Hydrogenase 3 maturation protease, from Pseudomonadota, is an enzyme that trims the large subunit of a nickel-containing hydrogenase.

Target sequence: MTGVIFTVGNSLMGDDGAGPLLAELLEANPAAGWSVIDGGATPENVMHCVRAENPDRVLLIDAADMQLPPGTVCRIEEADVAKQFLITTHAIPLDILIASLRETVPLVTFVGIQPAVVTFYGEMTPSVKAGVEGLHRSLIQETNPDDLPTVAERHEEKSVTEV

Starting nanobody (VHH): QVQLQESGGGLVQAGGSLRLSCAASGTTFYILKMGWYRQAPGKEREFVATIELFGFTNYADSVKGRFTISRDNAKNTVYLQMNSLKPEDTAVYYCAVRVFKAGFGSPSEDYWGQGTQVTVSS

The site was largely helical. It combined the target's hydrophobic M47, L94, I96, L97, I98 and A99 with charged E44, R51, E78, D95 and E103, while loops contributed V81, I92 and P93 and a strand supplied F110. Residues are numbered sequentially along each chain, without an antibody numbering scheme.

All structures and binding outcomes here came from computation, not measurement. Each step edited the template, meaning the best design up to that point, and was judged against it.

## Step 1: F54Q and F104H

With F54Q in CDR2 and F104H in CDR3, predicted affinity decreased sharply. The binder's F54 had rested against target E44, M47, I92 and S100, and its F104 against L94, D95, I98 and F110. The variant could not be placed reliably. Both edits brought polar groups to partly hydrophobic patches, a plausible cause, though their effects could not be separated.

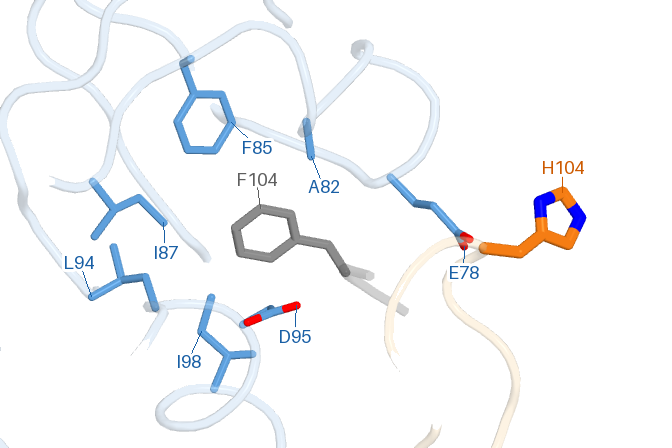
F104H, laid onto the earlier design's pose near target L94, D95 and I98, with the old side chain gray, the new one orange and target residues blue. Each close-up shows one of several predicted models, with close polar atoms joined by dashes; the discussion ignores those that don't recur across predictions.

## Step 2: F29D and E52L

Predicted affinity increased on combining F29D in CDR1 with E52L in CDR2. Position 29 had no lasting contact before or after. Position 52 traded a salt bridge to target R51 for packing against E103. The binder's F56 moved from target M47 and H48 toward T104, and its G103 lost a backbone hydrogen bond to D95. Removing an acid near target E103 may have helped, but neither edit was tested alone. Both entered the template.

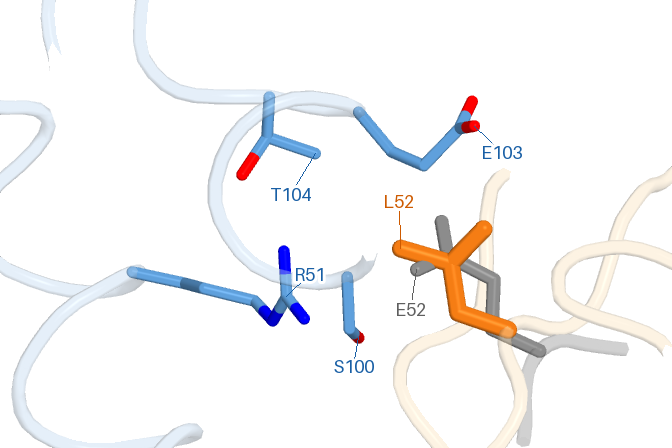
E52L among target R51, S100, E103 and T104.

## Step 3: K33R

The CDR1 edit K33R left predicted affinity essentially unchanged. Arginine formed the same salt bridge to target E103 as lysine, suggesting that either positive side chain would serve. The template kept K33.

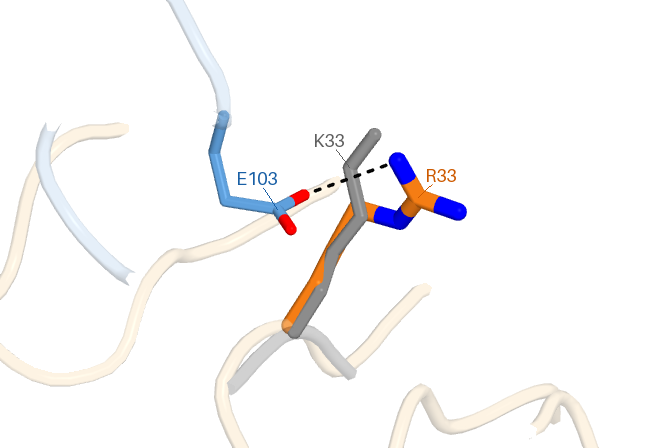
K33R beside target E103.

## Step 4: F54V, F56Y and F104Y

Together, F54V, F56Y and F104Y caused a large decrease in predicted affinity. In the template, binder F56 touched target R51 and T104, while F104 now lay against E78, V81, I98 and R102. No dependable pose emerged for the variant. Valine may have been too short to fill the place of F54, or the new hydroxyls may have been costly to bury.

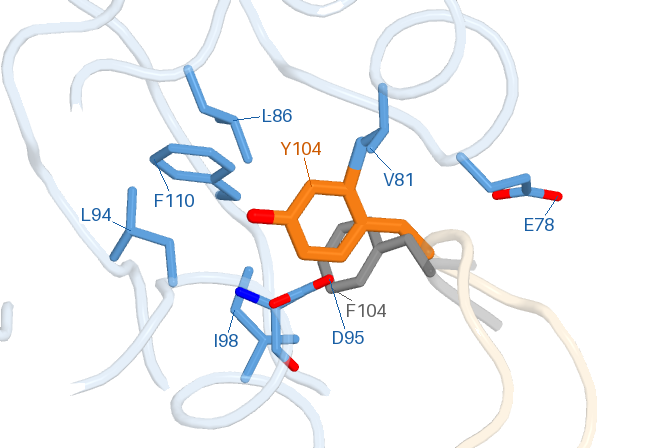
F104Y near target E78, V81, L94, D95, I98 and F110.

## Step 5: R98T

R98T, in CDR3, was enough to decrease predicted affinity steeply. The binder's arginine had formed a salt bridge with target E103, and without it the binding geometry became uncertain. Short, neutral threonine could not replace that pairing, although the arginine may also have supported its own loop.

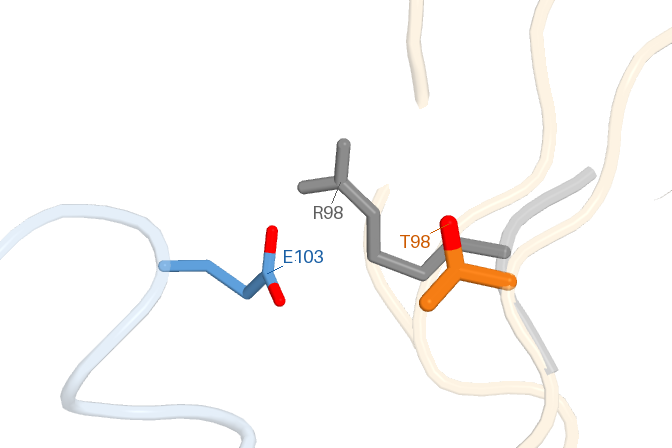
R98T near target E103.

## Step 6: L52Y and F54K

The CDR2 pair L52Y and F54K decreased predicted affinity greatly. Binder L52 had packed against target E103, and F54 against the patch around M47 and I92. The variant had no trustworthy placement. Tyrosine may have crowded the interface, or lysine may have brought a charge where a nonpolar ring fitted better.

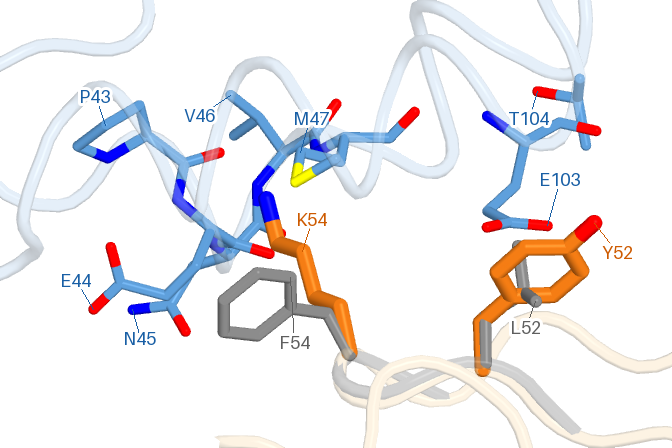
L52Y and F54K, laid onto the earlier design's pose near target E44, M47, E103 and T104.

## Step 7: F56G and F104W

F56G and F104W brought an increase in predicted affinity. Glycine gave up the contacts of binder F56 with target R51 and T104. Tryptophan kept its predecessor's partners, added target E77, D95, A99 and F110, and made a backbone hydrogen bond to R102. Binder L52 reached target R51 and F54 reached I96 and L97, although K33 lost its salt bridge. The larger ring may have covered more surface, or removing F56 may have let CDR2 settle closer. Both edits were carried forward.

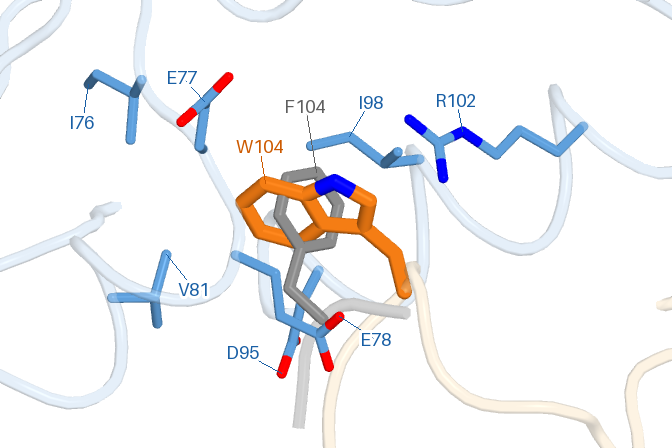
F104W among target E77, E78, V81, D95, I98 and R102.

## Step 8: F100K

Predicted affinity increased with F100K in CDR3, and the template adopted it. Phenylalanine had packed against target D95, I96 and A99; lysine retained I96 and A99. Binder K33 regained its bridge to target E103, G103 again hydrogen-bonded to D95, and L32 reached S100. Meanwhile, binder W104 lost target R102, and G105 lost a backbone hydrogen bond to E78. Lysine probably suited this acidic neighborhood by offering a nonpolar stem with a positive tip, though no salt bridge of its own appeared at this stage.

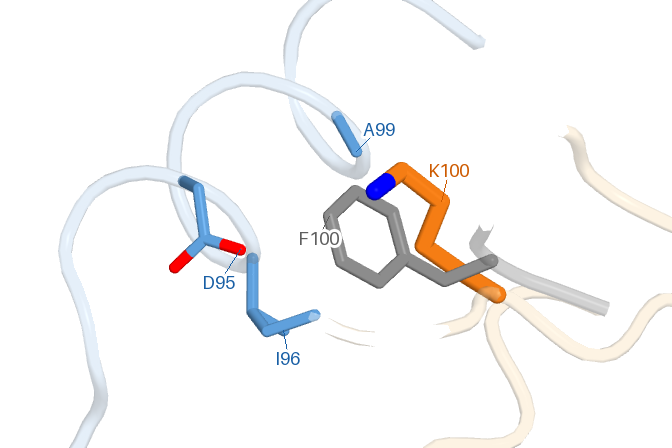
F100K beside target D95, I96 and A99.

## Step 9: L52E and G105K

When L52E was paired with G105K in CDR3, predicted affinity decreased substantially. Glutamate restored the salt bridge to target R51 but lost the packing on E103, and binder G55 lost its backbone hydrogen bond to R51. Lysine only grazed target E78 and A79, much as glycine had grazed E78. As in step 2, the design with leucine fared better, but losing a flexible glycine could also explain the result.

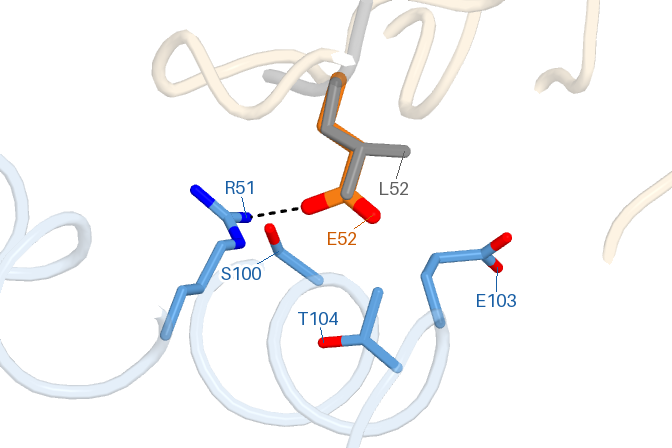
L52E among target R51, S100, E103 and T104.

## Step 10: G55D

G55D in CDR2 made no appreciable difference to predicted affinity. Aspartate packed against target H48, and the backbone hydrogen bond to R51 passed from binder G55 to F54. The exchange appeared to be even, and G55 stayed.

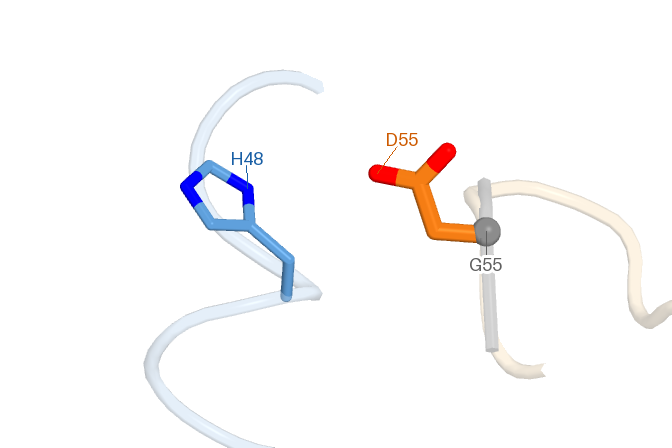
G55D beside target H48.

## Step 11: L32F and G105S

A large decrease in predicted affinity followed L32F in CDR1 and G105S in CDR3. Binder L32 had fitted against the small target residues A99 and S100, while G105 had only brushed E78. The variant's position was unresolved. The ring may have been too bulky, or CDR3 may have needed the glycine, which step 9 had also removed.

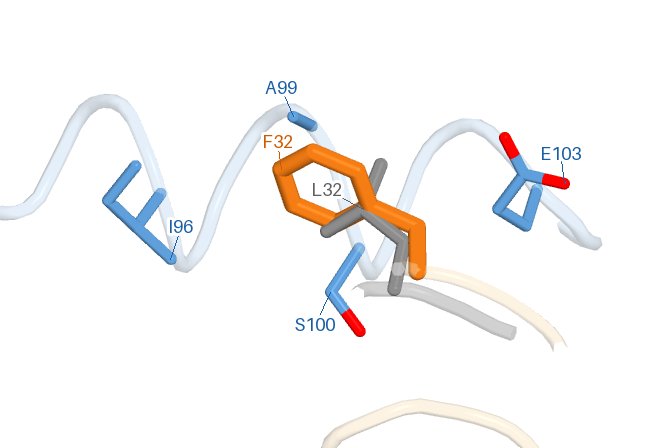
L32F near target I96, A99, S100 and E103.

## Step 12: Y30R

Y30R in CDR1 decreased predicted affinity markedly. Tyrosine had covered target P93 and I96, whereas arginine touched only I96. This nonpolar patch apparently preferred a broad ring to a flexible, charged chain.

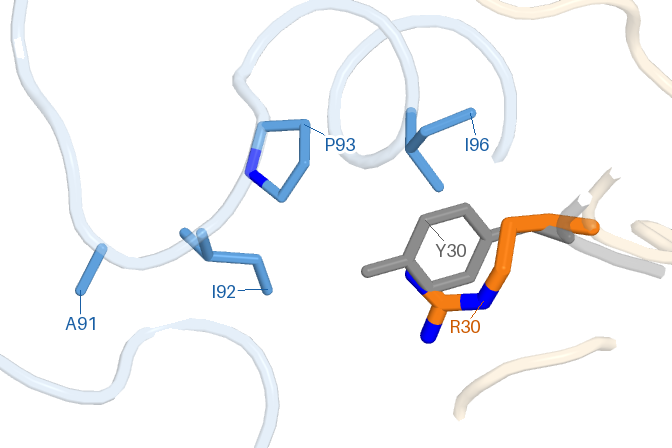
Y30R near target A91, I92, P93 and I96.

## Step 13: W104F

Predicted affinity held about level with the reversion W104F. Phenylalanine kept tryptophan's contacts with target V81, D95, I98 and F110 and added E78 and L94. Either ring seemed adequate, hinting that F56G had contributed in step 7, although the template had changed since. W104 was retained.

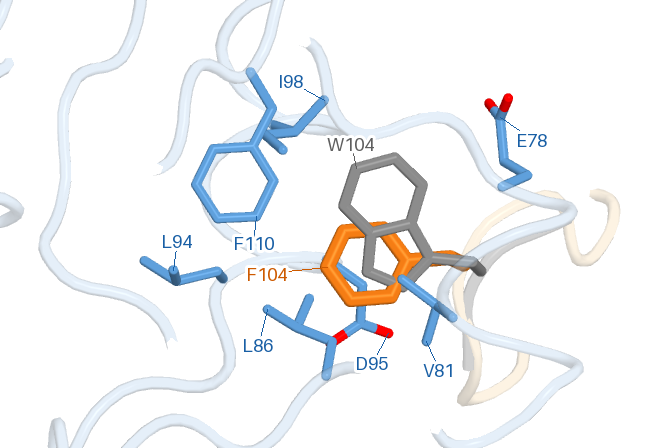
W104F among target E78, V81, L94, D95, I98 and F110.

## Step 14: K33R, G103N and S108E

K33R, with G103N and S108E in CDR3, increased predicted affinity, and all three joined the template. Arginine preserved the bridge to target E103, and asparagine kept the backbone hydrogen bond to D95. Binder position 108, previously without a stable contact, now put a like charge near target E103, which by itself should be unfavorable. Binder A102 gained packing on target P93 and I96, and W104 a backbone hydrogen bond to D95, while L32 lost S100. Since K33R alone had been neutral, a better-seated CDR3 was a plausible explanation, but no single edit could be credited.

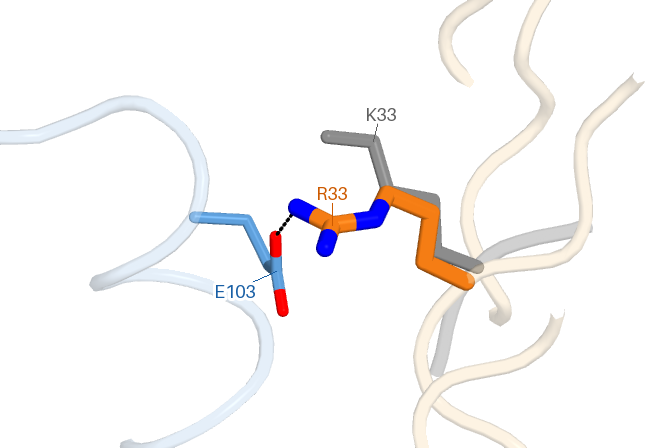
K33R next to target E103.

## Step 15: Y30V and F54L

With Y30V and F54L, predicted affinity decreased heavily. Binder Y30 had covered target P93 and I96, and F54 had spanned E44, M47, I92, L97 and S100. No reliable pose was found. Both replacements were hydrophobic, suggesting that ring size or shape mattered at one or both positions.

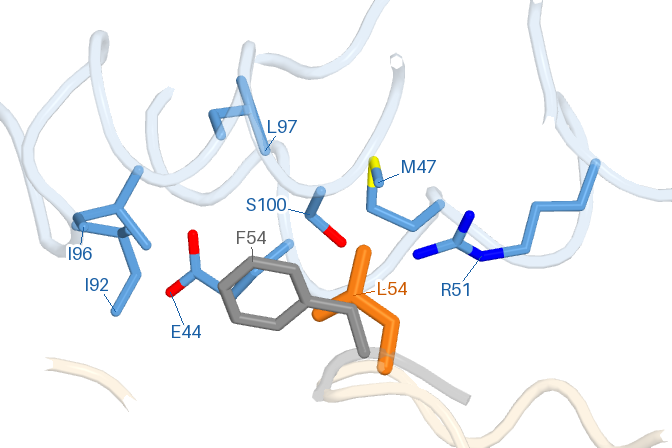
F54L, laid onto the earlier design's pose near target E44, M47, I92, L97 and S100.

## What the target wanted

The best design came from step 14 and carried F29D, K33R, E52L, F56G, F100K, G103N, F104W and S108E. Its modelled interface was confident, and its predicted affinity far exceeded that of the start.

Final sequence: QVQLQESGGGLVQAGGSLRLSCAASGTTDYILRMGWYRQAPGKEREFVATILLFGGTNYADSVKGRFTISRDNAKNTVYLQMNSLKPEDTAVYYCAVRVKKANWGSPEEDYWGQGTQVTVSS

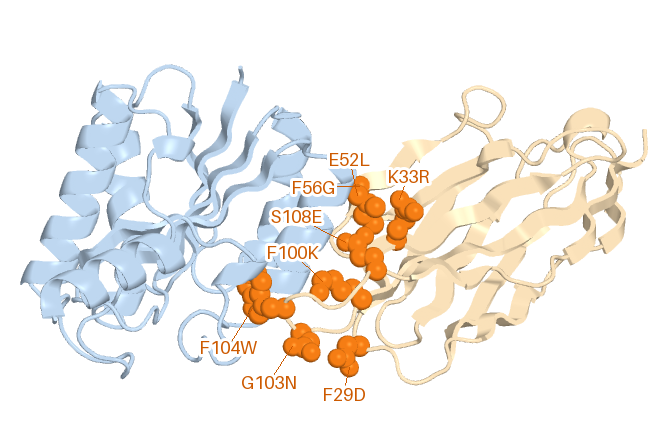
The final complex, with the target pale blue, the binder pale orange and side chains that differ from the start shown as orange spheres.

The predictions favored three aromatic anchors on the binder: Y30 over target P93 and I96, F54 against M47, I92 and L97, and tryptophan or phenylalanine at 104 against V81, L94, I98 and F110. Every design that replaced F54 fared far worse, though each also carried other edits.

Around these anchors, they favored positive side chains facing the target's acids: lysine or arginine at binder position 33 for E103, and lysine at 100, which bridged to D95 in the final model. Binder R98 was also worth keeping, even though its bridge was absent from that model. Leucines at binder positions 32 and 52 supplied compact packing, and backbone hydrogen bonds secured target R51 and D95.

The predictions argued most directly against Y30R and R98T. With less certainty, because the edits came in groups, they also disfavored smaller or polar residues at binder position 54, larger rings at 32 or 52, an acid at 52, and replacing G105.